Substitutions in a minibinder against a DUF3293 domain-containing protein

The target was a DUF3293 domain-containing protein from Nitrosomonas, possibly a single domain of it: MTLSLISKNLIASYLSTYYQVGIGPDAISLRIDQHSKPLTKLLATLRQSCAAIMSAYNPCSRLASNEANLAAHELLRSYLNHHSYSTIESLNVDPSGKWPPEKSFFVSGLDLNTARSIGQKFNQNAIVWIENEAIPHLVLLR

The site comprised a helix running through target residues Glu67 to His83, a helical patch around Phe122, and neighbouring loops.

The starting binder had 77 residues: SQEEFNKMLEGMSKEQLINLALKLLIGSQVESAFKNAKDPDKFSREEWVDNVKSTFSINLDELSEEDIIKIVKIAAQ

Predicted starting complex, target first:
Amino acid sequence: MTLSLISKNLIASYLSTYYQVGIGPDAISLRIDQHSKPLTKLLATLRQSCAAIMSAYNPCSRLASNEANLAAHELLRSYLNHHSYSTIESLNVDPSGKWPPEKSFFVSGLDLNTARSIGQKFNQNAIVWIENEAIPHLVLLR
Amino acid sequence: SQEEFNKMLEGMSKEQLINLALKLLIGSQVESAFKNAKDPDKFSREEWVDNVKSTFSINLDELSEEDIIKIVKIAAQ
Repeated sequence: MTLSLISKNLIASYLSTYYQVGIGPDAISLRIDQHSKPLTKLLATLRQSCAAIMSAYNPCSRLASNEANLAAHELLRSYLNHHSYSTIESLNVDPSGKWPPEKSFFVSGLDLNTARSIGQKFNQNAIVWIENEAIPHLVLLR
Repeated sequence: SQEEFNKMLEGMSKEQLINLALKLLIGSQVESAFKNAKDPDKFSREEWVDNVKSTFSINLDELSEEDIIKIVKIAAQ
């Protein structure tokens, strides 16, 4: 049996995080394990049945410099665009304030295995996975 | 200067740009991980570099030269 490297405190932080998808007045705010009617509408508008929220910030859940995080975010953008995945800018907000906001992407046009693989390539501990029920789920990668 | 740095990048091949981007990205992530590690003496700096490289498997050859230059400029700020 392999024990997870992800601490209980870190998992709790993921569960309490707000995932703000989009910019401006039409942005929607999501939480793990909570149904979202705006998310149902977003998926319908995109004509997609699933999506992921993923970030390149703070790999291994270790706080990195702003420059490193912005470069990794741009690398993730370039990677996703090259593979023709649809992206919407998003922001992961820790309500406790222990973590600065993390830039992320709402990504559609991929399956769960691909989403897990991309998150692992960017040294992330978790991604958010979304299906037609519009309930975001935490998926641990370690 | 920033202008001199930008001109240097314009003179580099894609392979040189990829190698520079990897060095900057890996170095930044290793520095951050090493500073924030609960037990920084558990691994040498070289071992941290190897660990980050082994888990950071993105093929930059697939990306455009323009995107790689953009990434290099951001990482070098």

It met the site mainly through helices 2, 3 and 4. Each mutant was made from and compared with the best design so far, called the reference. All structures and outcomes were computed, not measured.

1. The mutant combining leucine 63 to isoleucine, aspartate 67 to glutamate and alanine 75 to tyrosine was predicted to bind far more weakly than the starting reference. Binder Leu63 had rested against target Ser78 and His82, and binder Asp67 had hydrogen-bonded to that serine. The mutant could not be placed reliably, and no single substitution could be blamed.

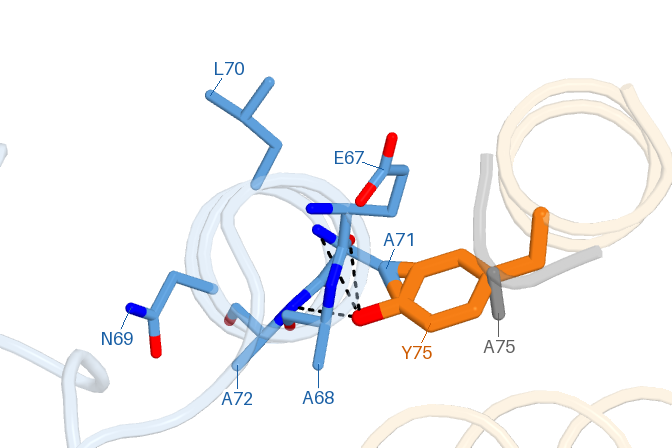
Alanine 75 to tyrosine near target Glu67 through Ala72, with the old side chain gray, the new one orange and target residues blue. Dashes in these pictures mark polar contacts in a single prediction; the text follows the consensus of the predictions, so the two can differ.

2. The phenylalanine 56 to tyrosine mutant performed on par with the reference in the model. The phenylalanine had grazed target Lys121 and Asn123, whereas the tyrosine met target Leu75 in a shifted pose. A salt bridge to target Arg62 appeared and a hydrogen bond to target Ser78 vanished, perhaps an even trade. The substitution was not kept.

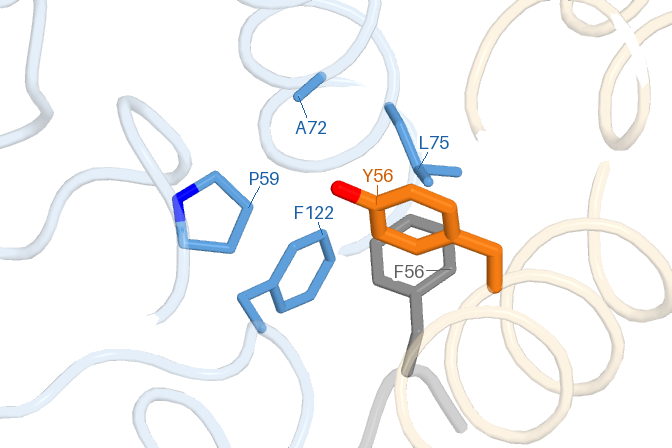
Phenylalanine 56 to tyrosine near target Leu75 and Phe122, with the old binder laid onto the new pose.

3. With asparagine 59 to leucine, the binder was predicted to grip far better. The asparagine, on helix 3, had no stable partner, while the leucine settled among target Leu75, Tyr79, Lys121 and Phe122. Burying a nonpolar side chain in this largely hydrophobic patch probably drove the gain. The pose also shifted, bringing binder aromatics against target Cys60 and Arg62. This mutant became the reference.

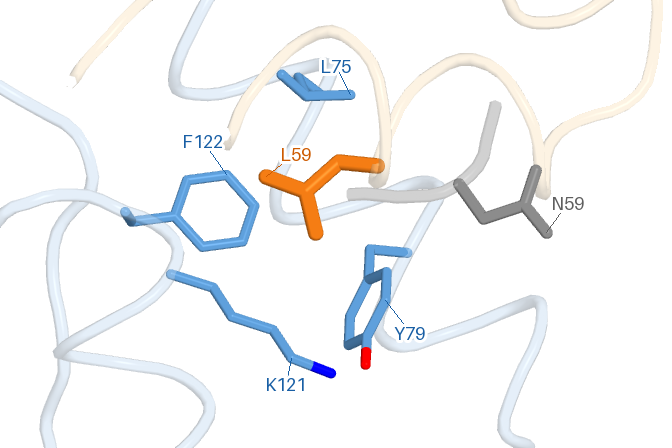
Asparagine 59 to leucine among target Leu75, Tyr79, Lys121 and Phe122.

4. For tryptophan 48 to tyrosine, phenylalanine 56 to tyrosine and alanine 75 to tyrosine, binding was expected to fall sharply. Binder Trp48 had hydrogen-bonded to the backbone of target Pro59 and leaned on target Cys60 and Arg62, a loop its replacement hardly reached. Binder Tyr56 kept target Leu75 but lost target Phe122. These effects could not be separated.

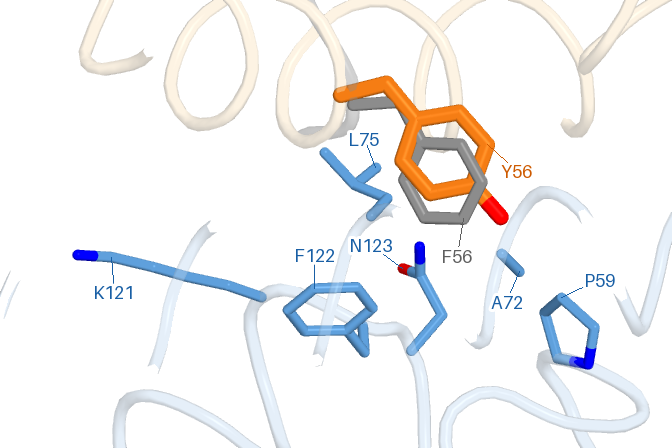
Phenylalanine 56 to tyrosine near target Leu75, Lys121 and Phe122.

5. The lysine 70 to arginine mutant was predicted to bind about as well as the reference. Either side chain formed a salt bridge from helix 4 to target Glu74. Arginine added a hydrogen bond to target Ser78, but other contacts came and went without net benefit, and lysine stayed.

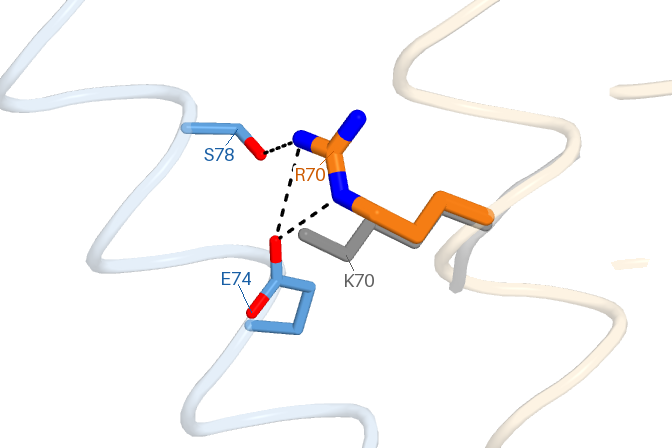
Lysine 70 to arginine beside target Glu74 and Ser78.

6. The mutant carrying serine 32 to tryptophan, phenylalanine 34 to leucine and alanine 75 to serine performed far worse in the model. The tryptophan spread over target Leu63 through Ser65 but gave up the serine's hydrogen bond to the target backbone, and position 34 lost target Arg62. The pose shifted and contacts with target Leu75 and Phe122 were lost, plausibly adding to the cost.

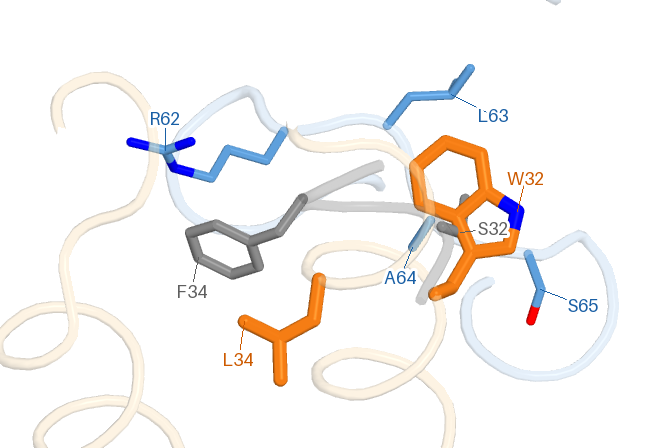
Serine 32 to tryptophan and phenylalanine 34 to leucine along target Arg62 through Ser65.

7. With glutamate 62 to arginine, the modelled grip was far worse. This helix 3 position kept its backbone hydrogen bond to target His82 but lost the bond to target His83. Glutamate can accept a hydrogen bond from histidine and arginine cannot, although one lost bond may not explain so large a drop.

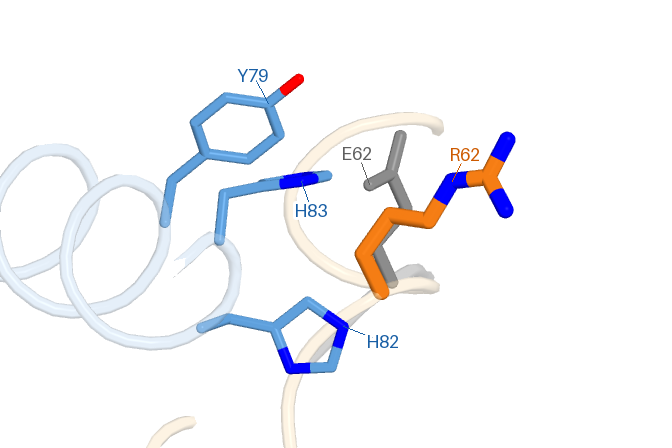
Glutamate 62 to arginine near target Tyr79, His82 and His83.

8. For threonine 55 to phenylalanine, the model expected binding to fall. The threonine, on helix 3, had hydrogen-bonded to target Asn123 and the backbone of target Lys121. The ring still touched the lysine but made neither bond, suggesting that the hydroxyl mattered more than extra surface.

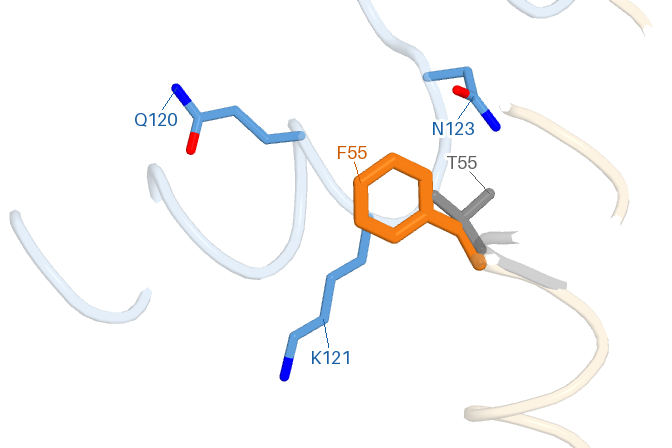
Threonine 55 to phenylalanine beside target Gln120, Lys121 and Asn123.

9. The glutamine 29 to tryptophan mutant was predicted to match the reference. From helix 2, both side chains reached target Ala64, and the indole exchanged target Ala68 for Pro59. It apparently moved the contact without extending it, and was not carried forward.

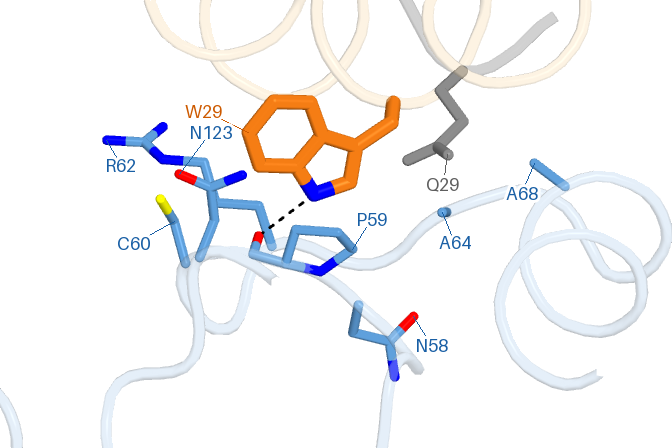
Glutamine 29 to tryptophan near target Pro59, Ala64 and Ala68.

10. The mutant with glutamine 29 to aspartate, valine 52 to tryptophan and leucine 63 to glutamate performed far worse in the prediction. No dependable pose emerged. Binder Gln29 had lain against target Ala64 and Ala68, and binder Leu63 against target Ser78. New charges near nonpolar surface or crowding at position 52 were possible causes, neither tested alone.

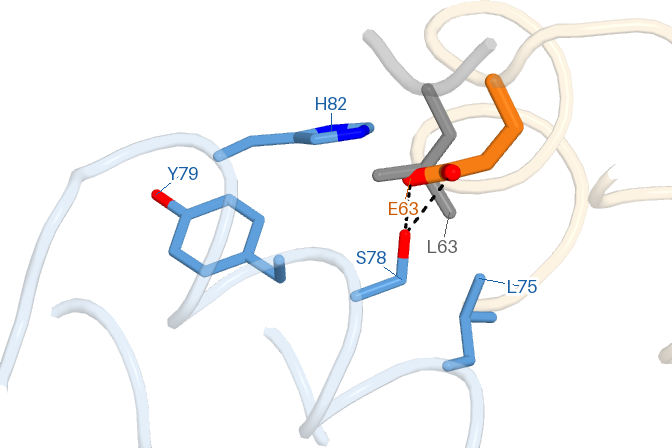
Leucine 63 to glutamate near target Leu75, Ser78, Tyr79 and His82.

11. With glutamine 29 to phenylalanine, serine 57 to valine and isoleucine 71 to valine, the binder was predicted to grip better. The phenylalanine kept target Ala64 and Ala68 and added target Pro59, Asn69 and Ala72. Position 57 still had no lasting contact, position 71 stayed on target Glu74 and Leu75, and binder Lys70 lost its salt bridge. Wider nonpolar packing offered a plausible explanation, but no substitution was isolated. All three entered the reference.

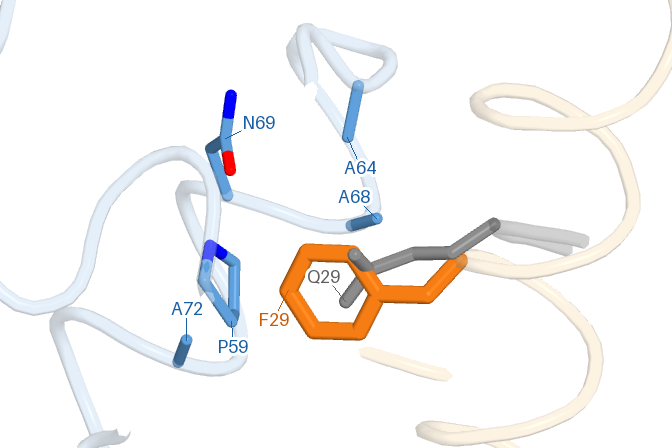
Glutamine 29 to phenylalanine among target Pro59, Ala64, Ala68, Asn69 and Ala72.

12. For valine 52 to tyrosine, binding was expected to rise. The valine, on helix 3, had touched only target Asn123, whereas the longer tyrosine also reached target Pro59 and Cys60, seemingly bridging two loops. Binder Asp41 additionally engaged target Leu3 and Ser4. This mutant became the reference.

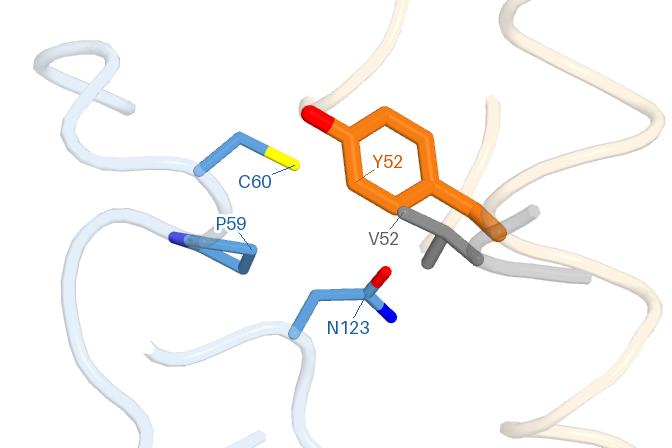
Valine 52 to tyrosine beside target Pro59, Cys60 and Asn123.

13. The phenylalanine 56 to arginine mutant was predicted to bind far more weakly. Packing against target Leu75 and Phe122 gave way to a hydrogen bond with target Asn123. Since tyrosine alone had been tolerated in the starting design, the likely problem was replacing a ring with a charge beside hydrophobic residues.

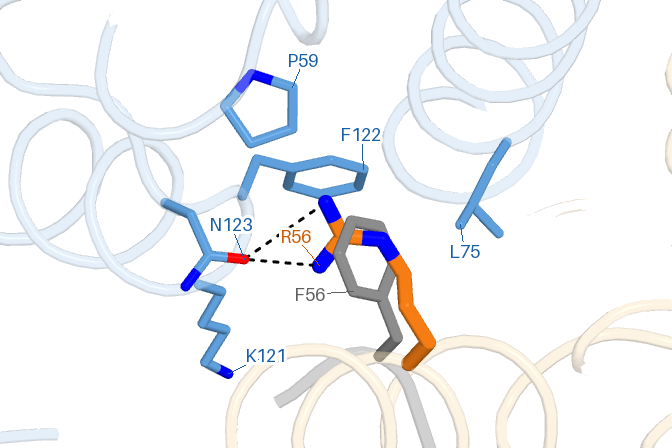
Phenylalanine 56 to arginine near target Leu75, Phe122 and Asn123.

14. The phenylalanine 43 to leucine mutant performed worse than the reference in the model. From a binder loop, the ring had covered target Met1 and Thr2, while leucine held no persistent contact. Hydrophobicity without the ring's reach was apparently insufficient.

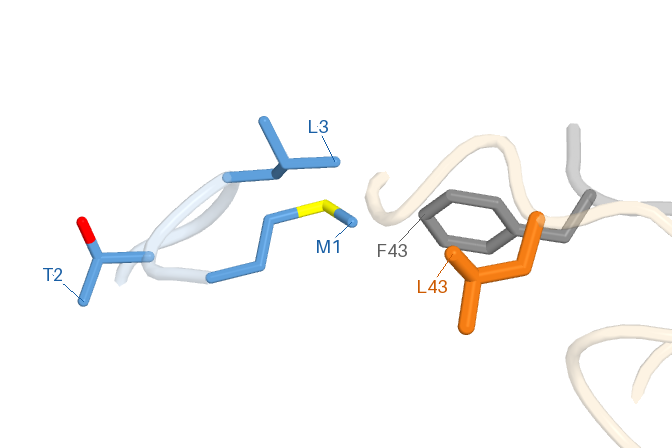
Phenylalanine 43 to leucine near target Met1, Thr2 and Leu3.

15. With phenylalanine 43 to histidine, valine 71 to lysine and alanine 75 to leucine, the predicted grip was far worse. Binder Val71 had sat against target Ala71, Glu74 and Leu75, where a long, charged lysine may have fitted poorly. Without a trustworthy pose, the cause remained open.

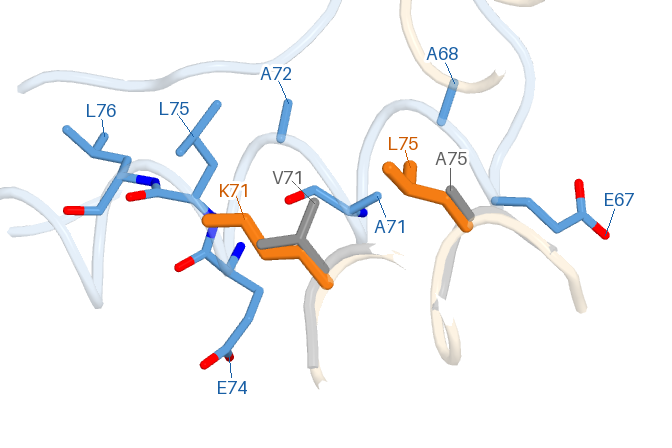
Valine 71 to lysine and alanine 75 to leucine near target Ala71, Glu74 and Leu75, with the mutant laid onto the earlier pose.

16. For alanine 75 to arginine, the model expected binding to fall steeply. The alanine, near the end of helix 4, had only brushed target Glu67 and Ala71. Arginine lay against the glutamate without forming a salt bridge, while binder Glu62 and Leu63 lost target Tyr79. Its bulk may have disturbed the wider fit.

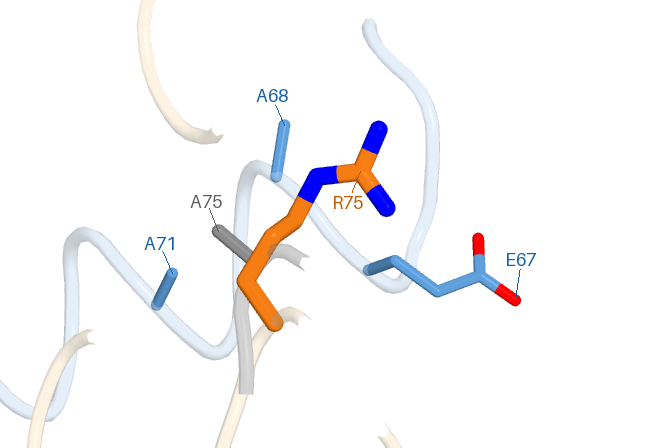
Alanine 75 to arginine beside target Glu67, Ala68 and Ala71.

17. The alanine 75 to methionine mutant was predicted to bind more weakly. Methionine reached target Ala68 and Ala71, but binder Leu25 lost its contact with the latter. As with arginine, a larger side chain seemed to gain local contact at the expense of existing packing.

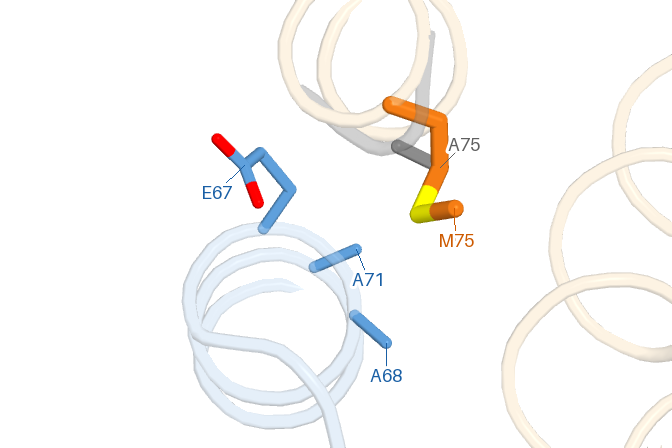
Alanine 75 to methionine beside target Glu67, Ala68 and Ala71.

18. The mutant combining aspartate 39 to glutamine, leucine 63 to threonine and glutamine 77 to histidine performed worse in the prediction. All three lay in binder loops. Position 39 lost its salt bridge to target Arg62, the shorter threonine kept target Leu75 but not Ser78 or Tyr79, and position 77 remained peripheral. Either loss could have contributed.

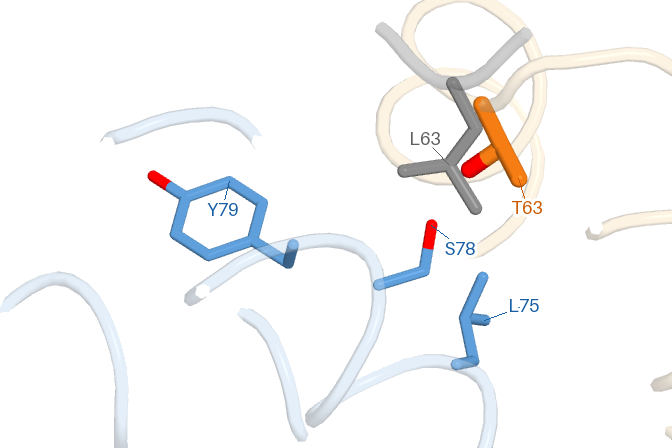
Leucine 63 to threonine near target Leu75, Ser78 and Tyr79.

19. With asparagine 51 to leucine, threonine 55 to serine and leucine 59 to histidine, the modelled grip was worse. Position 51 lost its hydrogen bond to target Asn123, and position 55 let go of target Lys121. The histidine kept target Tyr79 and Lys121 but left Leu75 and Phe122. Helix 3 thus gave up polar and nonpolar contacts together.

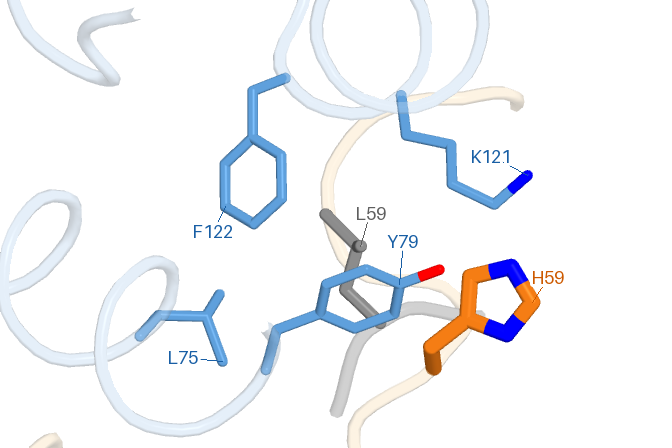
Leucine 59 to histidine among target Leu75, Tyr79, Lys121 and Phe122.

The best design was mutant 12: SQEEFNKMLEGMSKEQLINLALKLLIGSFVESAFKNAKDPDKFSREEWVDNYKSTFVILLDELSEEDIIKVVKIAAQ

It carried asparagine 59 to leucine, glutamine 29 to phenylalanine, serine 57 to valine, isoleucine 71 to valine and valine 52 to tyrosine. It was predicted to bind far better than the start, with a confidently modelled interface.

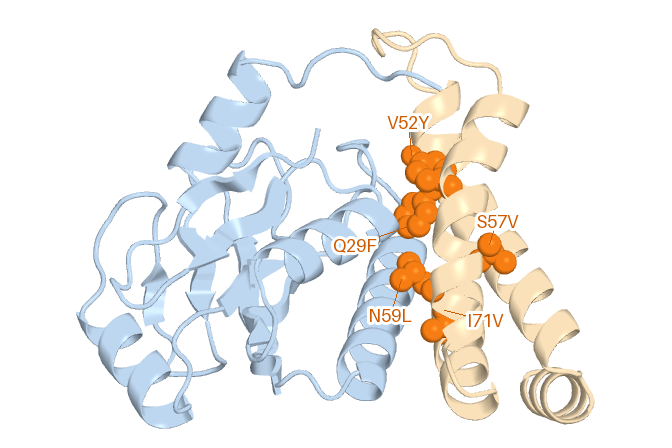
The final complex, with the target pale blue, the binder pale orange and side chains that differ from the start as orange spheres.

Overall, the predictions favored nonpolar cover for target Leu75, Tyr79 and Phe122, centred on binder Leu59 and supported by binder Phe56, Leu60 and Leu63. They favored aromatic reach toward the target's Pro59 loop and amino terminus, shown individually for binder Tyr52 and Phe43 and only suggested for binder Phe29 and Trp48. Among polar binder residues, they preferred Thr55 facing target Lys121 and Asn123, Glu62 facing target His83, and possibly Asp39 facing target Arg62. They disfavored arginine at binder position 56 or 62, a ring in place of the threonine at 55, and enlarging the alanine at 75.